User: The site on this Roadblock/LAMTOR2 domain-containing protein from Nitrososphaerota poses a mixed chemical problem: a strand whose backbone needs hydrogen-bond partners lies beside a helical surface bearing both greasy and polar side chains. I have an 83-residue minibinder for it.

Target: MNNQELCKAVAGLHGSVEVAMVLSNGKIVGSYLKSGGPVPDEDEFRYMISQIEMIVRATKANEDKFGELGFITIHYKYIDGLFFPLNDRDTLIVGAVQPYDHDALTGKILTLLVRMK

Starting binder: MEPEIVLRILPQKKFGPEDLKDLKKIKIVFKNGIVLEYDSKEGELLEETDDHIRYKQGNTISDLYLVKEDGIPVIKVILRKLN

Computed backbone of the complex, before any changes:
């Protein structure tokens, strides 16, 4: 399954998923946005991508102390970010909007990722 | 001595106490089952000022600081596991 197919499959897991992306070295190498979504402001989008990469990198830098990173969730007022490292370079980013069952959605995503290996 | 994870989260709006409140939950799950988490609705509040919140949730201590680093405003989050 390639990165585009993965993003589409993730977005199909639940209606709460607004966006799925795969980032590789600061570049989007796969994406799926919910139909009719606005084109993001380029500067805000790049800013968000940079922040996500910094968060994932900081956490992975501590794997010698905590073990291999599974995933990270960050819940803001209006949207949640779910971040799943795929390998040493690539991260799956999922944007989801409440309400949804966090454990159910993350479990379904993890199941897809196991099948991809 | 105790290992910690430090995150730098850039504020989305005006830099102030409301940025700390808008950050509602952080959860880091490791494949071996270790979890570091901050949940503003469920944790035990240990300290609170205009620019700092400290929470305890299970065996996780979290500190959220509203600081400027090299003139750039950030929410600095420190998550660490108790013994």
């Amino acid at each position: 399954m390639n990165n585009q197919e993965l993003c589409k499959a993730v977005a199909g897991l639940h209606g709460s998923v607004e966006v799925a992306m795969v980032l590789s070295n600061g570049k989007i190498v796969g994406s799926y946005l919910k139909s009719g979504g606005p084109v993001p402001d380029e500067d805000e989008f790049r800013y968000m991508i940079s922040q996500i990469e910094m968060i994932v990198r900081a956490t992975k830098a501590n794997e010698d102390k905590f073990g291999e990173l599974g995933f990270i969730t960050i819940h803001y007022k209006y949207i949640d970010g779910l971040f799943f490292p795929l390998n040493d370079r690539d991260t799956l980013i999922v944007g989801a909007v409440q309400p949804y069952d966090h454990d159910a959605l993350t479990g379904k995503i993890l199941t897809l990722l196991v099948r991809m290996k | 001595m105790e290992p910690e994870i430090v995150l730098r989260i850039l504020p989305q709006k005006k830099f102030g106490p409301e940025d700390l409140k808008d950050l509602k939950k952080i959860k880091i799950v490791f494949k071996n089952g270790i979890v570091l988490e901050y949940d503003s609705k469920e944790g035990e509040l240990l300290e609170e000022t205009d620019d700092h919140i400290r929470y305890k949730q299970g065996n996780t201590i979290s500190d959220l600081y509203l600081v400027k680093e090299d003139g750039i405003p950030v929410i600095k989050v420190i998550l660490r596991k108790l013994n």

How do they meet?

Expert: The binder's second strand pairs with the target strand running from Gly70 to His75, while its first strand lies against target Ile55, Thr59, Asn62 and Phe66. All structures and binding outcomes here are predicted rather than measured. Each mutant is compared with the baseline, the best design so far.

User: What does V29Q do in the binder's second strand?

Expert: It ranks about the same and is set aside. Like valine, glutamine rests on target Phe71 and pairs with Gly70 and Phe71 through its backbone, using atoms the two residues share.

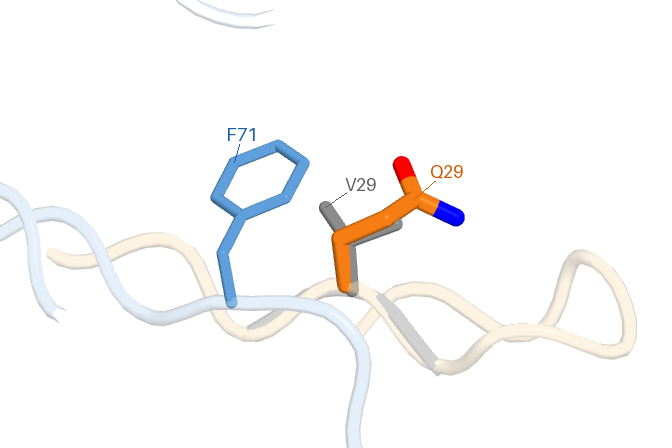
V29Q beside target Phe71, with the old side chain gray, the new one orange and the target blue. In every panel, a dashed line is a polar contact in that particular model; some don't hold up in repeat predictions, and the text doesn't count them.

User: And F30A, next door?

Expert: This mutant is predicted to bind worse, so phenylalanine stays. The binder's ring contacts target Thr59, Phe66, Glu68 and Leu69, whereas alanine reaches only Phe66 and Gly67. A methyl group probably leaves much of that space unfilled.

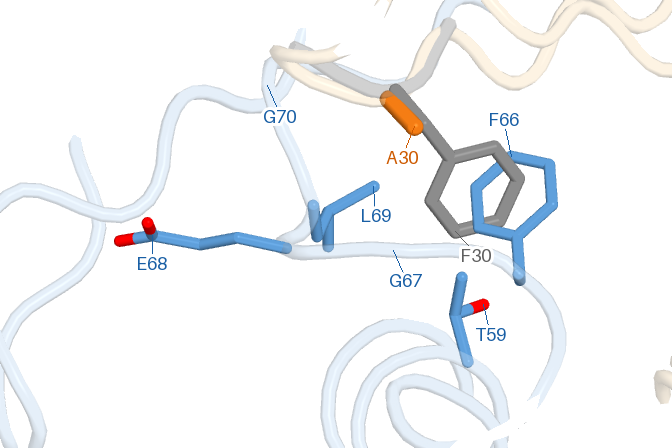
F30A among target Thr59, Phe66, Gly67, Glu68 and Leu69.

User: What about L10F, in a binder loop?

Expert: It ranks better and becomes the baseline. Leucine lies against target Tyr47 and Gln51; phenylalanine lies against Gln51 and Met54, keeping the hydrogen bond from its backbone to Gln51 and adding one to Tyr47. Binder Gln12 also meets Tyr47. The larger ring plausibly suits methionine's flexible, nonpolar side chain.

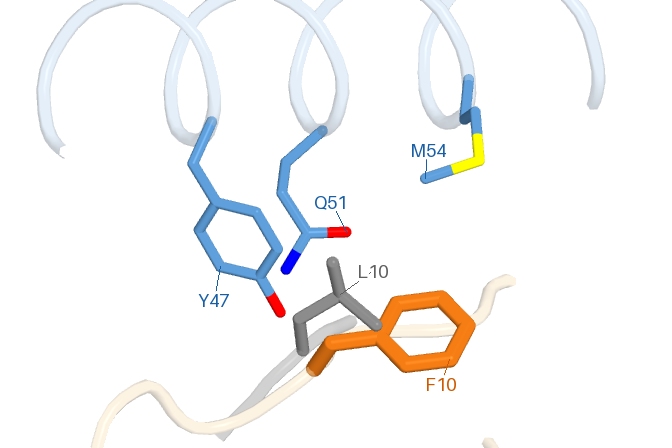
L10F with target Tyr47, Gln51 and Met54.

User: How does V29L fare on that baseline?

Expert: It is level by the score, so valine stays. Leucine repeats the backbone pairing and the contact with target Phe71, finding no new partner for its extra carbon.

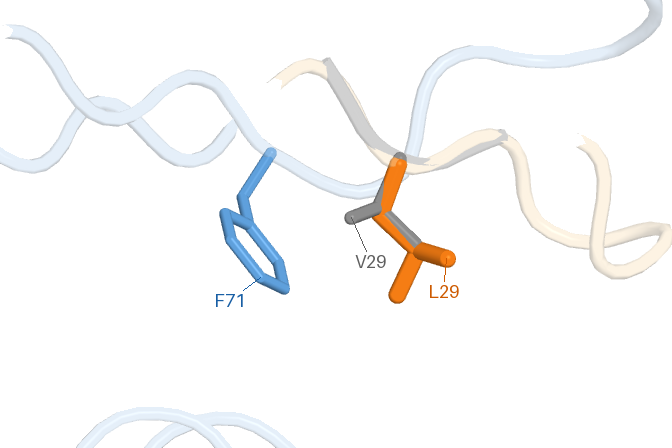
V29L beside target Phe71.

User: And I5L, in the first strand?

Expert: Predicted binding is essentially unchanged, and the mutation is dropped. Both isomers touch target Thr59, Asn62 and Phe66, suggesting that this patch accepts either branching pattern.

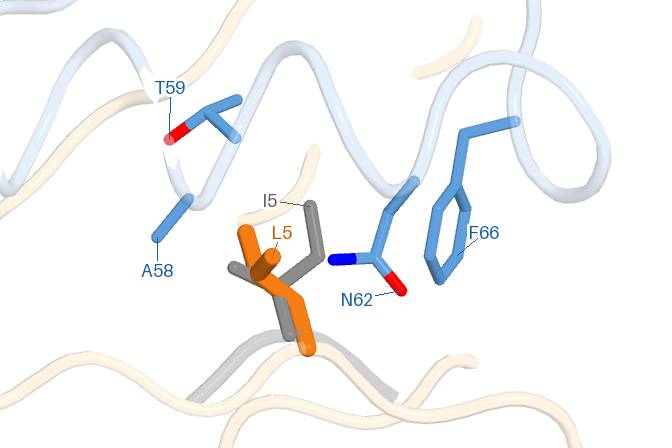
I5L with target Ala58, Thr59, Asn62 and Phe66.

User: What happens with L23F, in the loop before the second strand?

Expert: It is predicted to weaken binding and is rejected. Leucine sits against target Tyr76, but phenylalanine finds no lasting contact. Neighbouring binder Asp22 also loses its contact with Tyr76 and its backbone hydrogen bond to target Lys77. The rigid ring may fit poorly and unsettle this stretch.

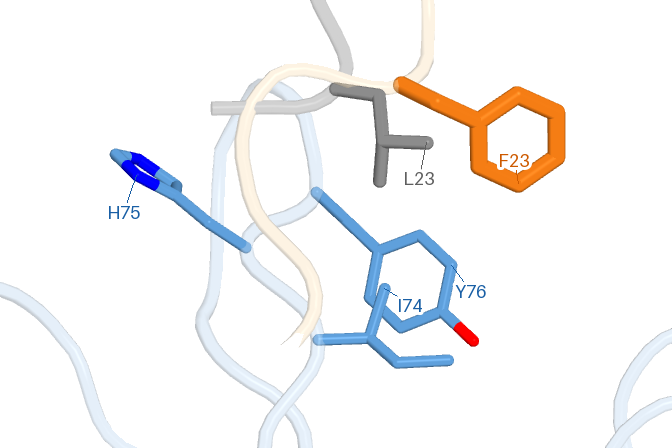
L23F near target Ile74, His75 and Tyr76.

User: What about I34V, in the third strand?

Expert: It ranks alongside the baseline, which stands. Isoleucine leans on target Phe66, while the shorter valine only grazes it, so this contact seems to contribute little.

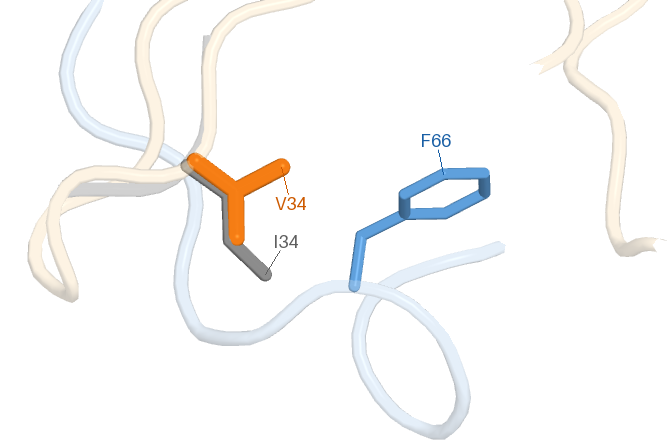
I34V beside target Phe66.

User: And K31Y, in the loop after the second strand?

Expert: It is comparable by the score and is not kept. Tyrosine gives up lysine's salt bridge to target Glu68 but removes a positive charge near target Lys117. It retains the backbone bond to Glu68 and contacts with Glu68 and Gly70, adding Leu69 and Leu110. These gains and losses may cancel.

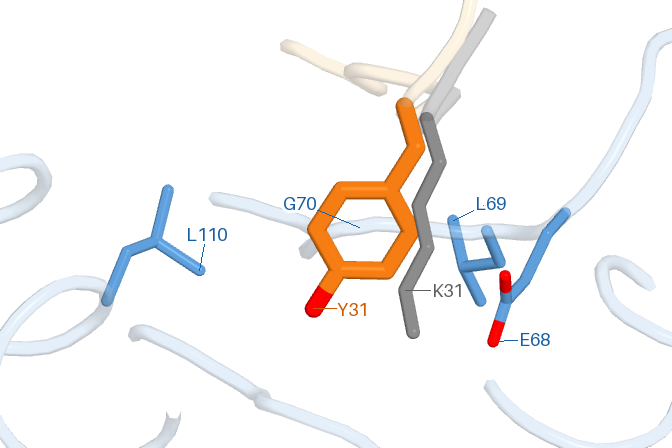
K31Y with target Glu68, Leu69, Gly70 and Leu110.

User: What does D22S do in the binder's first helix?

Expert: The ranking hardly moves, so aspartate remains. Serine no longer nestles against target Tyr76 and Lys77, though the backbone bond to Lys77 survives. Binder Phe10 also loses its hydrogen bond to target Tyr47. Those lost contacts appear dispensable.

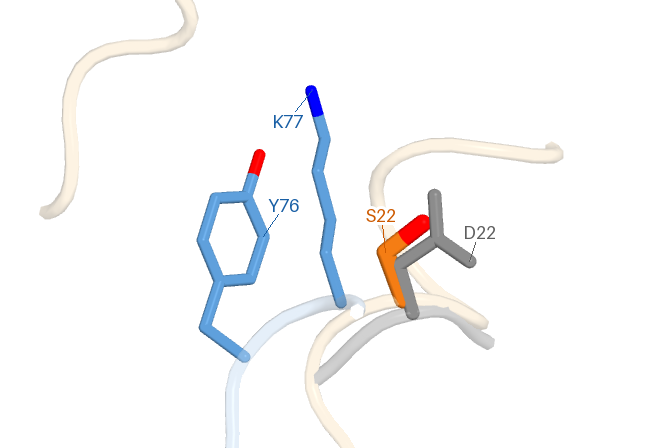
D22S beside target Tyr76 and Lys77.

User: How about P3D, near the binder's amino terminus?

Expert: It is predicted to bind about as well and is left out. Proline touches target Lys65 and Phe66; aspartate keeps only Phe66 and, despite its negative charge, shows no salt bridge to Lys65.

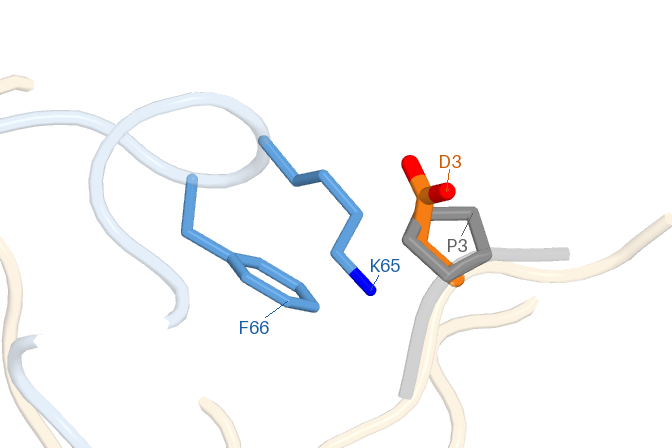
P3D with target Lys65 and Phe66.

User: And F30E?

Expert: It ranks far worse and is discarded. With binder Phe30 gone from its place against target Thr59, Phe66, Glu68 and Leu69, the prediction cannot position the binder reliably, so there are no new contacts to read. A likely cause is the loss of nonpolar bulk, as with alanine, compounded by the cost of burying a negative charge near Glu68.

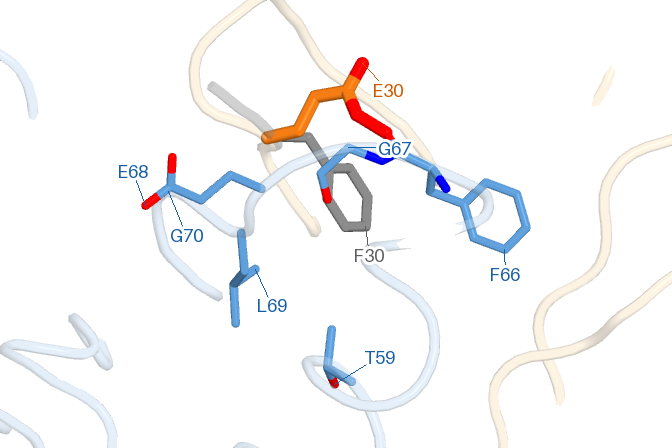
F30E with target Thr59, Phe66, Glu68 and Leu69.

User: What about K24T, in the second strand?

Expert: It is on a par by the score, and lysine stays. Threonine keeps the backbone bond to target His75 without lying against that residue as lysine does. Binder Ile26 gains contact with target Ile74, perhaps compensating.

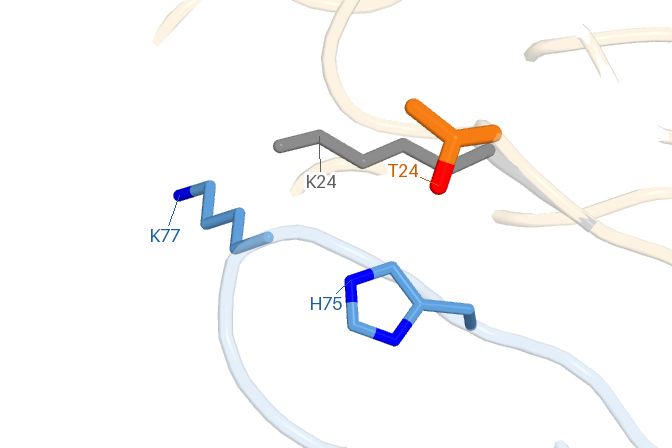
K24T near target His75 and Lys77.

User: And K25G beside it?

Expert: This mutation is predicted to strengthen binding and joins L10F in the baseline. Glycine loses lysine's side-chain contact with target His75 but preserves the backbone pairing. Binder Lys24 gains hydrogen bonds to target Gln98 and the Lys77 backbone, while binder Phe10 loses its bond to Tyr47 and binder Asp22 its contact with Tyr76. Glycine usually disfavors strands, but removing bulk or charge may let this segment settle more comfortably.

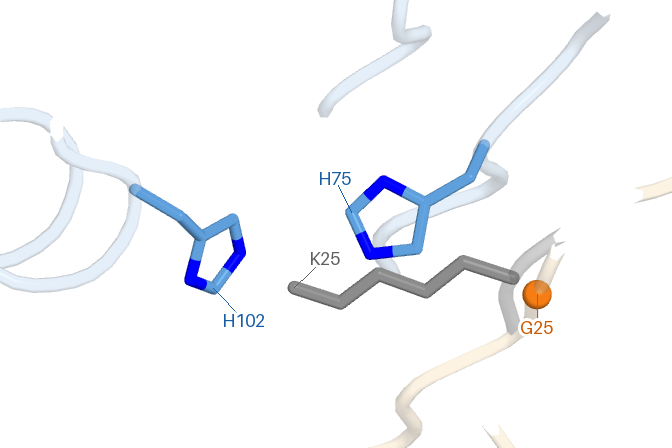
K25G with target His75 and His102.

User: How does V29L behave with that glycine present?

Expert: Again it ranks about the same and is not adopted. Backbone bonds to target Gly70 and Phe71 persist, as does the side-chain contact with Phe71.

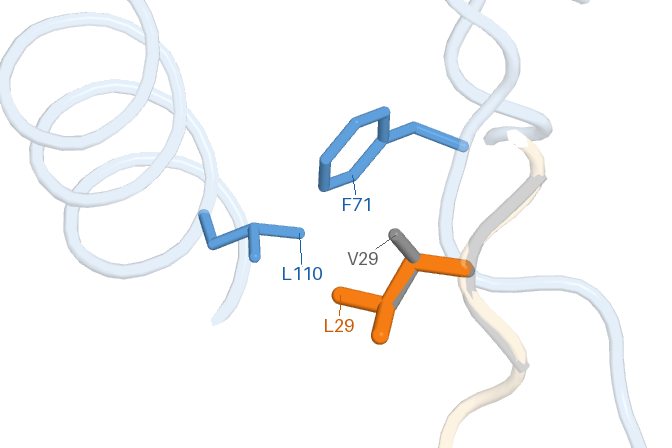
V29L with target Phe71 and Leu110.

User: What does K81L do in the seventh strand?

Expert: It leaves predicted binding much as it is, so the baseline holds. Lysine has no consistent target partner, whereas leucine reaches target Phe66. An added hydrophobic contact does not necessarily improve a design.

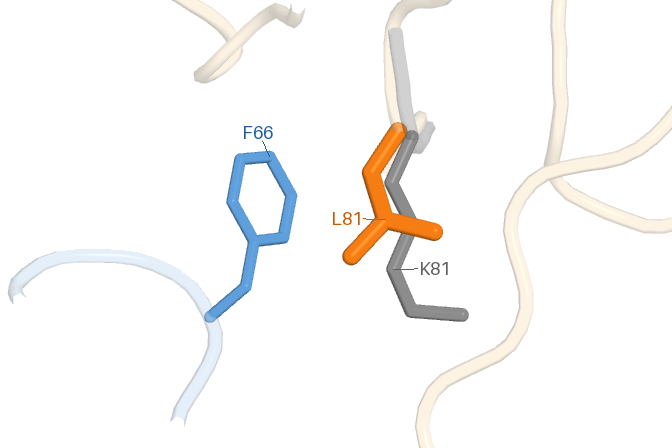
K81L beside target Phe66.

User: And L7I, in the first strand?

Expert: The mutant ranks level and is set aside. Either isomer meets target Ile55. Elsewhere, binder Asp22 lets go of target Lys77, and binder Lys24 loses its bond to the Lys77 backbone while gaining contact with Tyr76. The bonds to Lys77 therefore seem nonessential.

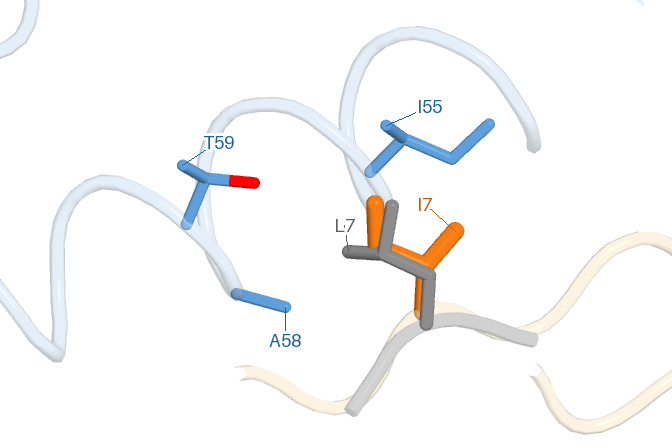
L7I with target Ile55, Ala58 and Thr59.

User: How about I34E?

Expert: It is equivalent by the score, and isoleucine is retained. Like valine, glutamate only brushes target Phe66, where isoleucine makes fuller contact. The position may be exposed enough for a charge to stay in water.

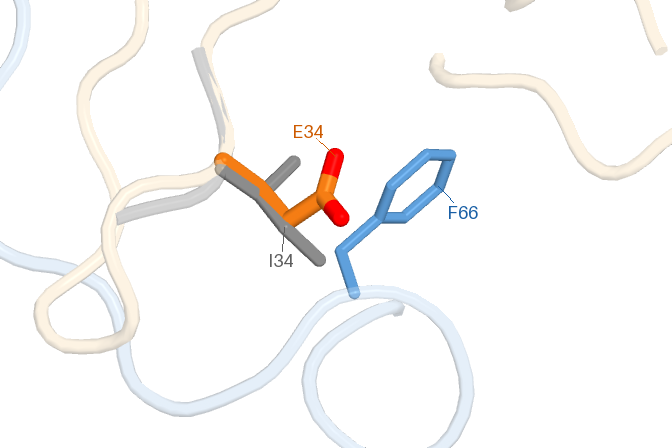
I34E beside target Phe66.

User: And E4D, in the first strand?

Expert: It ranks about the same and is not carried forward. Glutamate skims target Asn62 and Phe66, aspartate only Asn62. Binder Ile5 and Phe30 lose contact with target Thr59, and binder Lys24 loses its bond to Gln98, so that bond alone is unlikely to explain the gain from K25G.

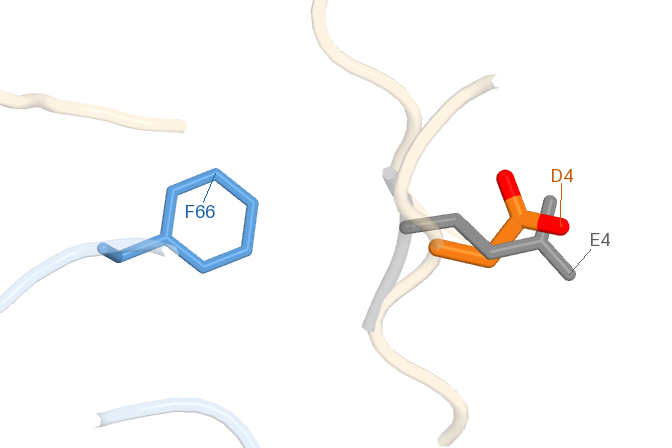
E4D near target Phe66.

User: Which design comes out best overall?

Expert: L10F/K25G, which ranks far better than the start and has a confidently predicted interface.

Final binder: MEPEIVLRIFPQKKFGPEDLKDLKGIKIVFKNGIVLEYDSKEGELLEETDDHIRYKQGNTISDLYLVKEDGIPVIKVILRKLN

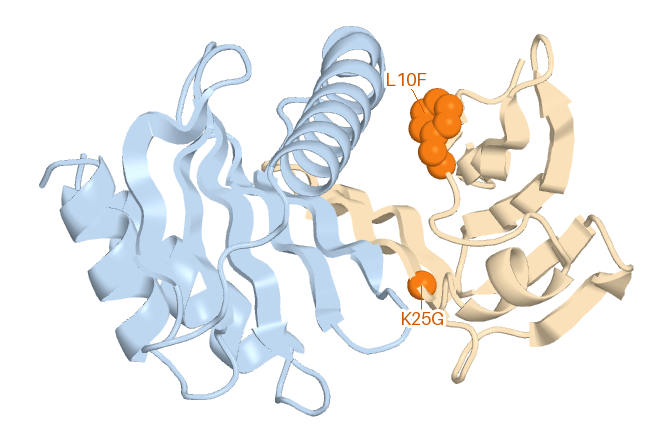
The final complex, with the target pale blue, the binder pale orange and the L10F/K25G changes as orange spheres.

User: So what does this target want from a binder?

Expert: The predictions favor a paired strand supported by well-fitted nonpolar side chains. Binder positions 24, 25, 27, 29 and 31 supply backbone hydrogen bonds along the target from Glu68 to His75. The substitutions tried at 24, 29 and 31 are tolerated, while 25 prefers glycine to lysine, for reasons the contacts do not settle.

The clearest side-chain preference is binder Phe30, against target Phe66 and Leu69. The predictions also favor an aromatic ring at binder position 10, by target Gln51 and Met54, and leucine at 23, by target Tyr76. Binder positions 5 and 7 accept either leucine or isoleucine against the helical surface. Binder Ile28 and Leu36 make contact too, but remain untested.

The changes to avoid are a small or, especially, an acidic residue at binder position 30, and phenylalanine at 23. Adding or trimming contact with target Phe66 from binder positions 81 or 34 makes little predicted difference.